Designing a nanobody against a Paenibacillus stalk domain-containing protein

The target is a stalk domain-containing protein from Paenibacillus: MYNDKSLIYTHQPAFLGVNDLLYCPVKDLATALGAGISLKERQVVLSLKNKQTTVDLDSKDVLIQDGVVYVPVKAIVLKLGF

The starting nanobody, numbered sequentially along its chain: EVQLVESGGGLVQPGGSLRLSCAASGGTSSFNYMGWFRQAPGKEREFVAAILVTLGLTAYADSVKGRFTISADNSKNTAYLQMNSLKPEDTAVYYCAKQRSLYPRDWGQGTLVTVSS

Here is the predicted structure of the unmutated complex.
């Protein structure tokens, strides 16, 4: 489910990051997974059914480019049960 | 380093309104996250409201929901906090903060809000 059919590009494409990890805009990933997205203080919360994960905006695992928040795709999909 | 300047504080009667501004300057051309925090004398600094501009998301502390509204003008590197129906317990120094940095020095100097008869 991480193939190109699961990634919906709106403004920015997915890209390879450090150690060949795939990053994409967190909004696009949430849309592709059918996950809800919300903000809790300094964390972005992704939720799907009974599972959720948080992405700390101050974490080094988050990339911000031109105001777009990029997250590591594999780590997020695993935490949401894929 | 980014410098943050809060403004708009003052003395207001209960039920009144104030609009706070947080202008960012220095080495950044834009911001994505801006948060407002407050600290009353003798208390810990507490979260008030935040906006994540590119995602259109906002968050509020339960104590201010329905009374405070956060907004941003990214073209001016400025966030705003509209405070309505102010109560004496809203009295505090209000600070803005951008995305967390390694050092606490990315807080602004603060702007005092006093709600009193």
């Amino acid at each position: 489910m991480y193939n190109d059919k699961s990634l919906i590009y709106t403004h920015q494409p997915a890209f390879l990051g450090v150690n060949d990890l795939l990053y994409c805009p967190v909004k696009d990933l949430a849309t592709a997974l059918g996950a809800g997205i919300s903000l809790k203080e300094r964390q972005v919360v992704l939720s799907l059914k009974n599972k959720q994960t948080t992405v700390d905006l101050d974490s080094k695992d988050v990339l911000i480019q031109d105001g777009v928040v990029y997250v590591p795709v594999k780590a997020i999909v695993l935490k949401l049960g894929f | 380093e980014v410098q943050l300047v809060e403004s708009g504080g003052g003395l207001v009667q209960p039920g009144g309104s104030l609009r706070l501004s947080c202008a960012a300057s220095g080495g950044t051309s834009s911001f994505n996250y801006m948060g407002w925090f407050r600290q009353a004398p003798g208390k810990e600094r507490e979260f008030v409201a935040a906006i994540l501009v590119t995602l259109g998301l906002t968050a509020y502390a339960d104590s201010v929901k329905g009374r405070f509204t956060i907004s941003a003008d990214n073209s001016k590197n400025t966030a705003y906090l509209q405070m309505n129906s102010l109560k004496p317990e809203d009295t505090a120094v209000y600070y803005c903060a951008k995305q967390r940095s390694l050092y606490p020095r990315d807080w602004g100097q603060g702007t005092l809000v006093t709600v009193s008869s």

All structures here are computed, so every effect on binding is a prediction, not a measurement.

Problem. The binder's Y33, in CDR1, hydrogen-bonds to the backbone of target E41 and lies against target E41, R42 and L57. Its A59, in CDR2, touches target L39. What follows from Y33K with A59G?

Solution. The predicted effect is negative, and the variant has no reliable pose. Lysine brings a charge near target R42 and glycine removes a nonpolar contact; either could be responsible.

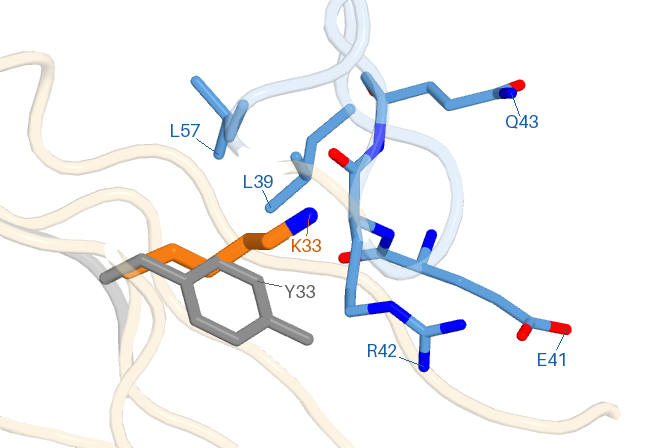
Y33K overlaid on the earlier pose near target E41, R42 and L57, with the old side chain gray, the new one orange and target residues blue. In every panel, a dashed line is a polar contact in that particular model; the text follows the consensus of the predictions, so the two can differ.

Problem. The binder's T54, in CDR2, touches target G67 and hydrogen-bonds to its backbone. Q99, in CDR3, does the same with target L57. How does T54L with Q99Y fare?

Solution. The pair has a negative predicted effect, with no dependable placement. Both replacements are bulkier and may crowd the target's backbone, though their effects cannot be separated.

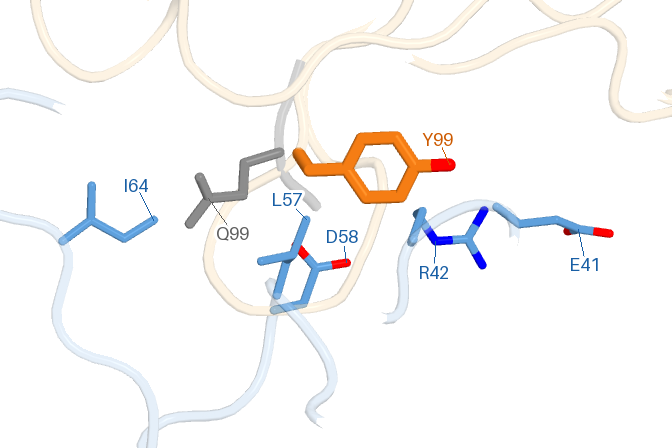
Q99Y overlaid on the earlier pose near target R42, L57 and D58.

Problem. The binder has its own L57, in CDR2, resting on target S38 and L39. What does L57K do?

Solution. Here the predicted effect is negative, and the docking is uncertain. A flexible, charged lysine probably covers this stretch of strand less well than leucine.

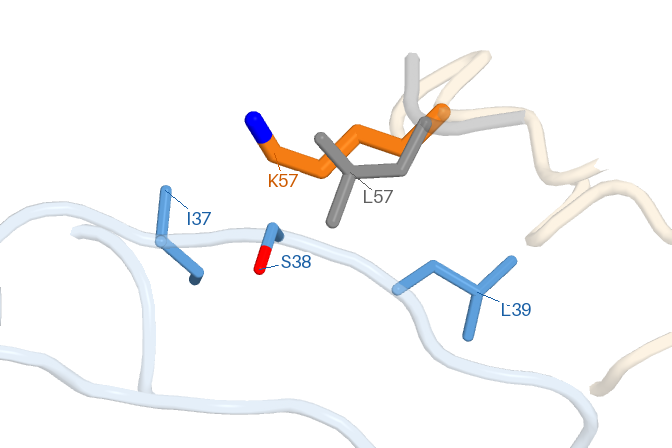
Binder L57K overlaid on the earlier pose beside target I37, S38 and L39.

Problem. Return to the binder's Q99 and its hydrogen bond to the backbone of target L57. What about Q99I alone?

Solution. Its predicted effect is negative, with no trustworthy pose. Isoleucine is nonpolar and branches near the backbone, which may suit a site close to charged target R42 and D58 poorly.

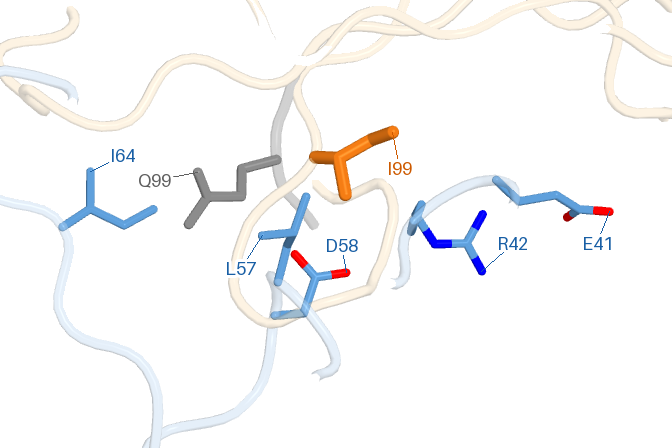
Q99I overlaid on the earlier pose near target R42, L57 and D58.

Problem. Methionine is hydrophobic and about the size of leucine. What happens with binder L57M, at the contact with target S38 and L39?

Solution. The predicted effect is negative, and the model is unsure of the pose. This suggests that leucine's branched shape matters as well as its hydrophobicity.

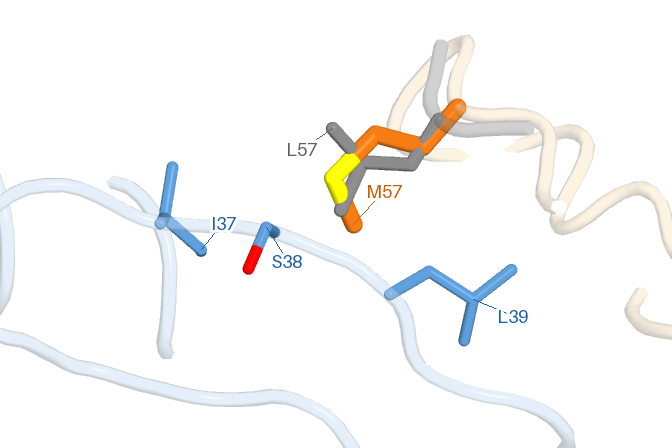
Binder L57M beside target I37, S38 and L39.

Problem. The binder's L52, in CDR2, meets target L39 and L57, while Y103, in CDR3, has no consistent contact. What comes of L52I with Y103G?

Solution. The predicted effect is positive, making this the best design so far. I52 keeps only target L39, G103 has no consistent contact, and binder R100 loses its backbone hydrogen bond to target D58. These contacts do not explain the gain, and neither mutation can claim it alone.

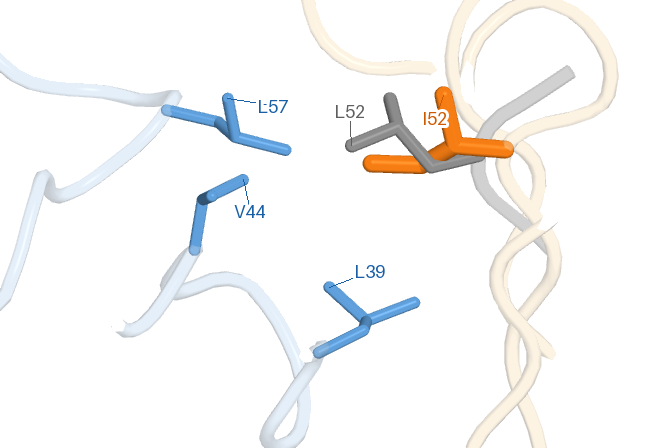
L52I near target L39, V44 and L57.

Problem. The binder's A50, in CDR2, only grazes target L39 and E41. What does A50Q bring?

Solution. A strongly negative effect is predicted, without a reliable pose. With its present neighbors, the position may lack room for glutamine.

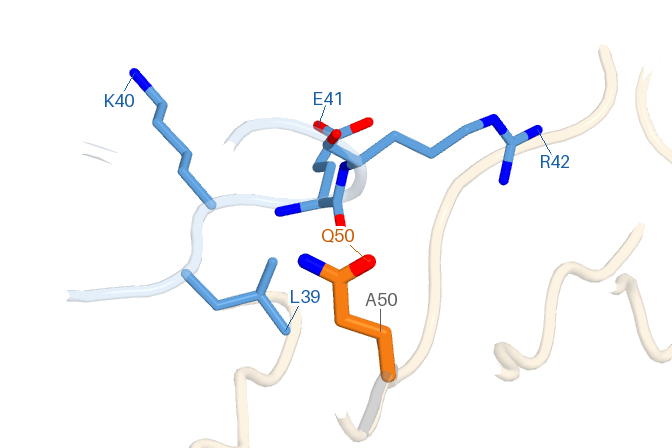
A50Q overlaid on the earlier pose near target L39, E41 and R42.

Problem. In CDR2, the binder's L55 lies on helical target residues V26 and K27, and its L57 now covers target I37, S38 and L39. How does L55Y with L57Q compare?

Solution. The predicted effect is strongly negative, and no convincing complex emerges. Tyrosine may be too large at the helix, or glutamine too polar at the strand.

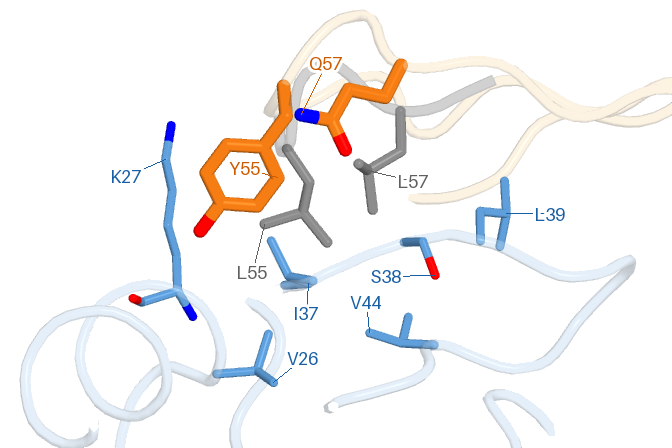
Binder L55Y and L57Q overlaid on the earlier pose near target V26, K27, I37 and L39.

Problem. The binder's N32, in CDR1, brushes target I64, G67 and V69. R105, in CDR3, forms a salt bridge with target D58 but also touches the like-charged target R42. What of N32E with R105H?

Solution. Together they have a negative predicted effect and leave the pose in doubt. Glutamate puts charge by a nonpolar patch, and histidine probably gives up the salt bridge; either may cost.

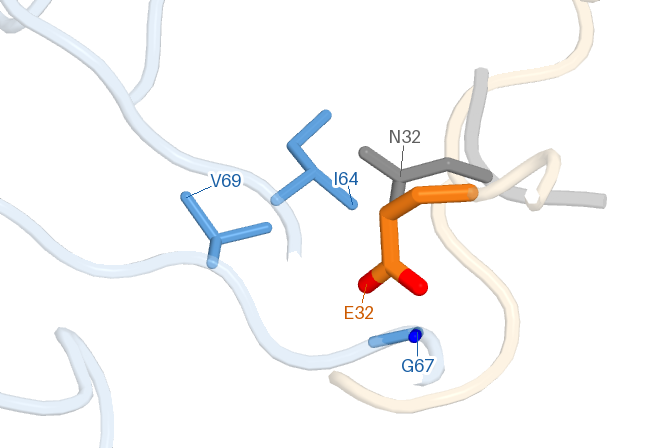
N32E near target I64, G67 and V69.

Problem. In the binder's CDR2, I51 lightly touches target L39 and I52 sits against it. What is the effect of I51V with I52N?

Solution. It is predicted to be strongly negative, with no dependable pose. Polar asparagine against a leucine is the likelier cause, but the valine is not tested separately.

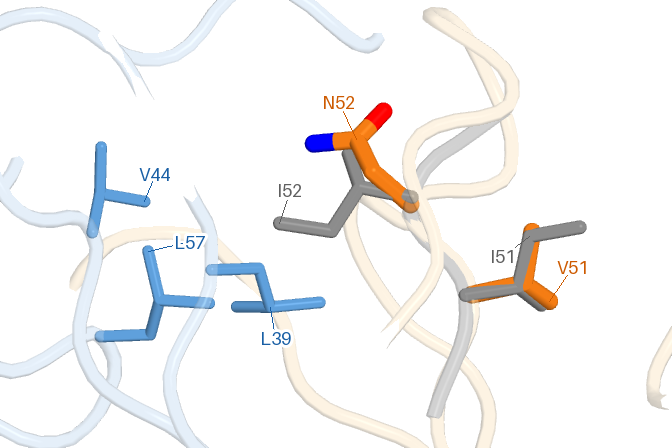
I51V and I52N overlaid on the earlier pose near target L39, V44 and L57.

Problem. The binder's Q99 still touches target L57 and hydrogen-bonds to its backbone. What does Q99D do?

Solution. The predicted effect is positive, and D99 joins the best design so far. Its backbone hydrogen-bonds to target R42, while binder F31 gains contact with target I64 and V69 and binder L55 leaves target K27. A short acidic side chain plausibly suits the neighborhood of R42 better than tyrosine or isoleucine, and the old hydrogen bond proves dispensable.

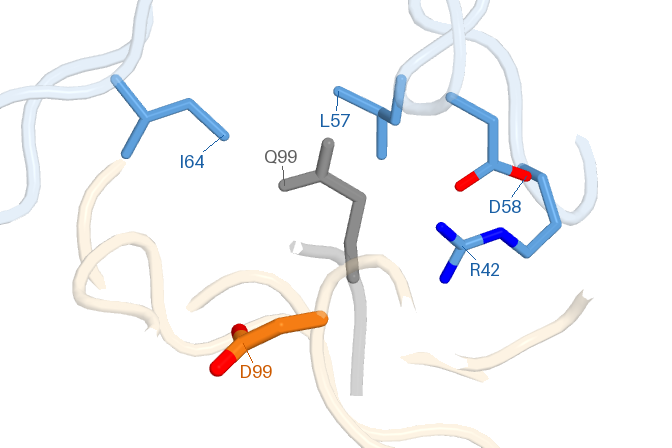
Q99D near target R42, L57, D58 and I64.

Problem. The binder's Y33 still engages target E41, R42 and L57, and the binder's L57 covers target I37 through L39. How does Y33G with L57F fare?

Solution. The predicted effect is strongly negative, and the placement is unreliable. Glycine offers no side chain to pack, and phenylalanine may fit the strand badly.

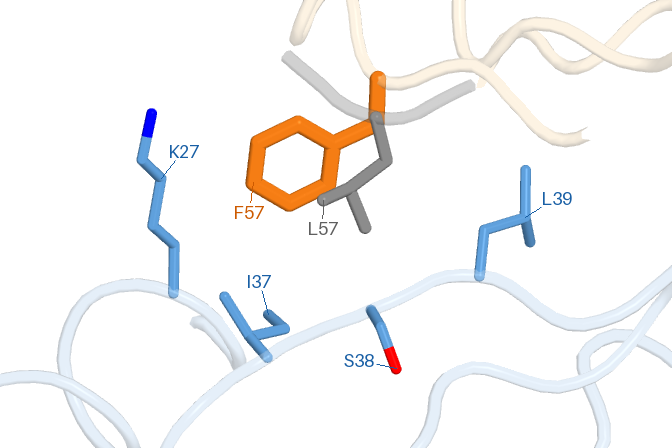
Binder L57F overlaid on the earlier pose near target I37, S38 and L39.

Problem. The binder's T58, in CDR2, makes only glancing contact with target L39. What about T58A?

Solution. This variant has a negative predicted effect. Alanine keeps the same faint contact, so the interface offers no explanation; threonine may help support the binder's own strand.

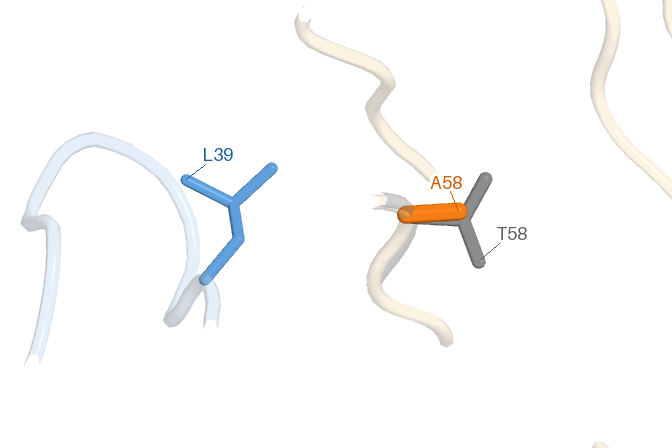
T58A beside target L39.

Problem. The binder's L57 lies along target I37 through L39, and L102, in CDR3, grazes target D58. What follows from L57R with L102P?

Solution. The model predicts a strongly negative effect and cannot settle on a pose. Arginine may share lysine's difficulty at this position, though proline could also distort CDR3.

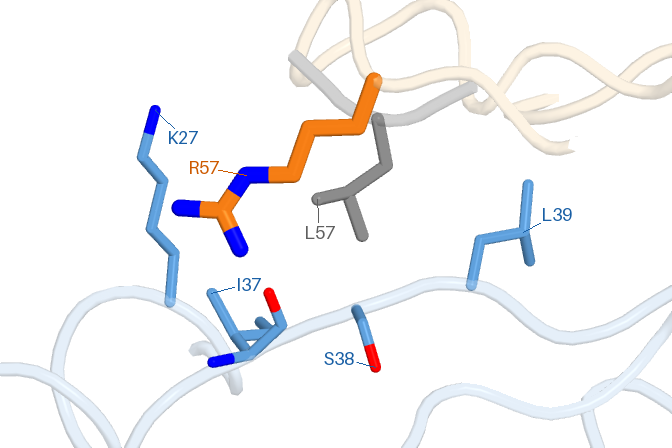
Binder L57R overlaid on the earlier pose near target K27, I37 and L39.

Problem. In CDR1, the binder's F31 rests on target L57, I64 and V69. Y33 contacts target E41, R42 and L57, with its hydrogen bond to the E41 backbone. What comes of F31L with Y33V?

Solution. The predicted effect is strongly positive, and both enter the best design so far. L31 has no consistent contact, and V33 keeps only target L57. Binder S29 reaches target D66, and binder N32 touches target G67 and hydrogen-bonds to its backbone. Meanwhile binder T54 loses its bond to G67, and L55 leaves target V26. Smaller hydrophobic residues may let CDR1 settle closer, although the credit cannot be divided.

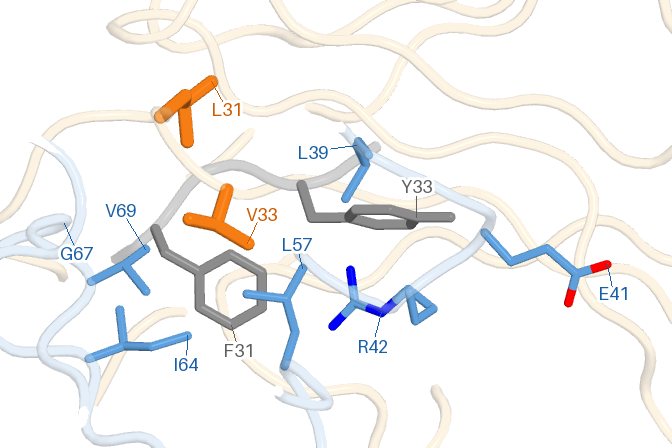
F31L and Y33V near target E41, R42, L57, I64 and V69.

Problem. In this design the binder's A50 brushes target L39, E41 and R42. What does A50Q do here?

Solution. The predicted effect is negative, though less severe than before. Q50 packs against target L39 and L57 and hydrogen-bonds to target R42. Binder L55 regains target V26. Binder D99 trades its backbone bond to R42 for a salt bridge, loses target I64 and nears the like-charged target D58, while binder R100 loses a hydrogen bond to the backbone of target S59. The disturbance to CDR3 may outweigh the new contacts.

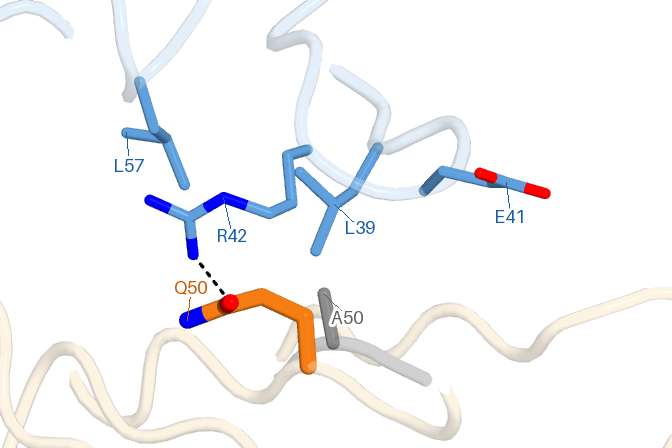
A50Q near target L39, E41, R42 and L57.

Problem. The best design so far still has A50 grazing target L39, E41 and R42, and its P104, in CDR3, has no consistent contact. What about A50Q with P104A?

Solution. For this pair the predicted effect is positive, and both are kept. Q50 again meets target L39 and L57 and hydrogen-bonds to target R42, while A104 has no consistent contact. The pose shifts: binder T54 recovers its bond to target G67, and L55 returns to target V26. Binder S29 leaves target D66, and binder N32 and D99 lose their hydrogen bonds to G67 and R42, respectively. Only P104A distinguishes this variant from the previous one, so removing proline probably lets CDR3 accommodate Q50.

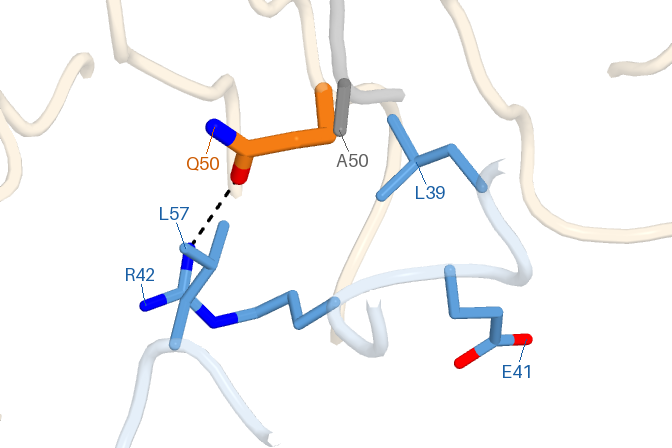
A50Q among target L39, E41, R42 and L57.

Problem. The binder's A59 now nestles against target L39, K40 and E41. How does A59Q fare?

Solution. Its predicted effect is strongly negative. The pose moves, and Q59 retains only a faint contact with target E41. Glutamine is probably too large for this close approach.

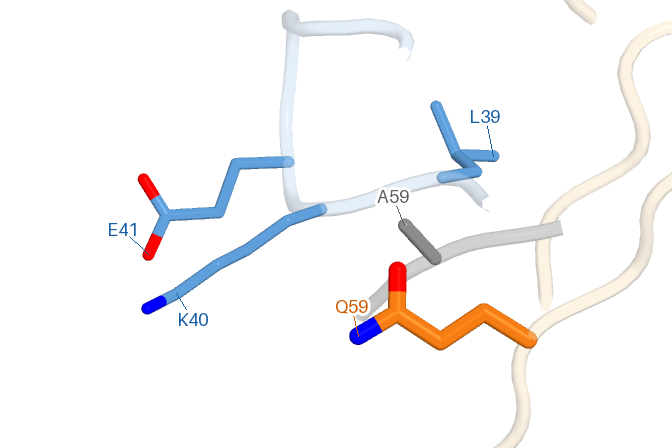
A59Q near target L39, K40 and E41.

The best design overall carries F31L, Y33V, A50Q, L52I, Q99D, Y103G and P104A. It is predicted to be far better than the start, with a confidently modeled interface: EVQLVESGGGLVQPGGSLRLSCAASGGTSSLNVMGWFRQAPGKEREFVAQIIVTLGLTAYADSVKGRFTISADNSKNTAYLQMNSLKPEDTAVYYCAKDRSLGARDWGQGTLVTVSS

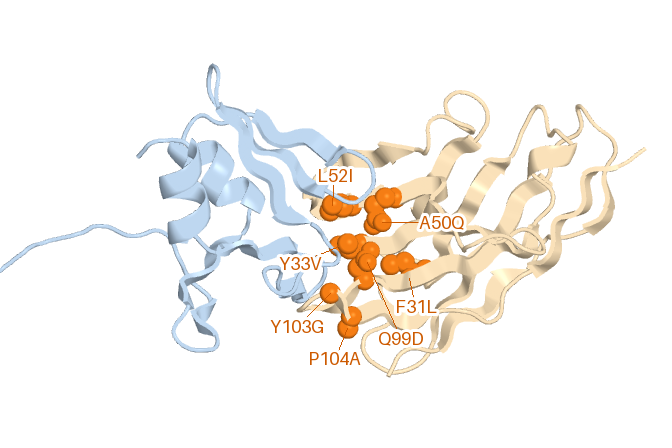
The whole final complex, with the target pale blue, the binder pale orange and side chains that differ from the start as orange spheres.

What does this target want? The predictions favor hydrophobic CDR2 side chains around target L39: isoleucine at binder position 52, leucine at 57 and a small alanine at 59. Binder L55 covers target V26, K27 and I37, and binder T54 hydrogen-bonds to the backbone of target G67. In CDR1, compact V33, introduced alongside L31, meets target L57, I64 and G67.

Around target R42 and D58, the predictions favor polar partners. Binder Q50 hydrogen-bonds to R42, binder D99 forms a salt bridge with it, and binder R105 pairs with D58, although both charged residues also sit near a like charge. Framework F37 and F47 lie against R42. Binder S101, L102 and G103 add hydrogen bonds to the target's backbone at I64, V62 and S59.

The predictions argue against replacing binder L57 or T58, putting glutamine at 59 or isoleucine at 99, and introducing Q50 while P104 remains. Residues with little or no target contact can still matter, so each mutation needs judging together with its neighbors.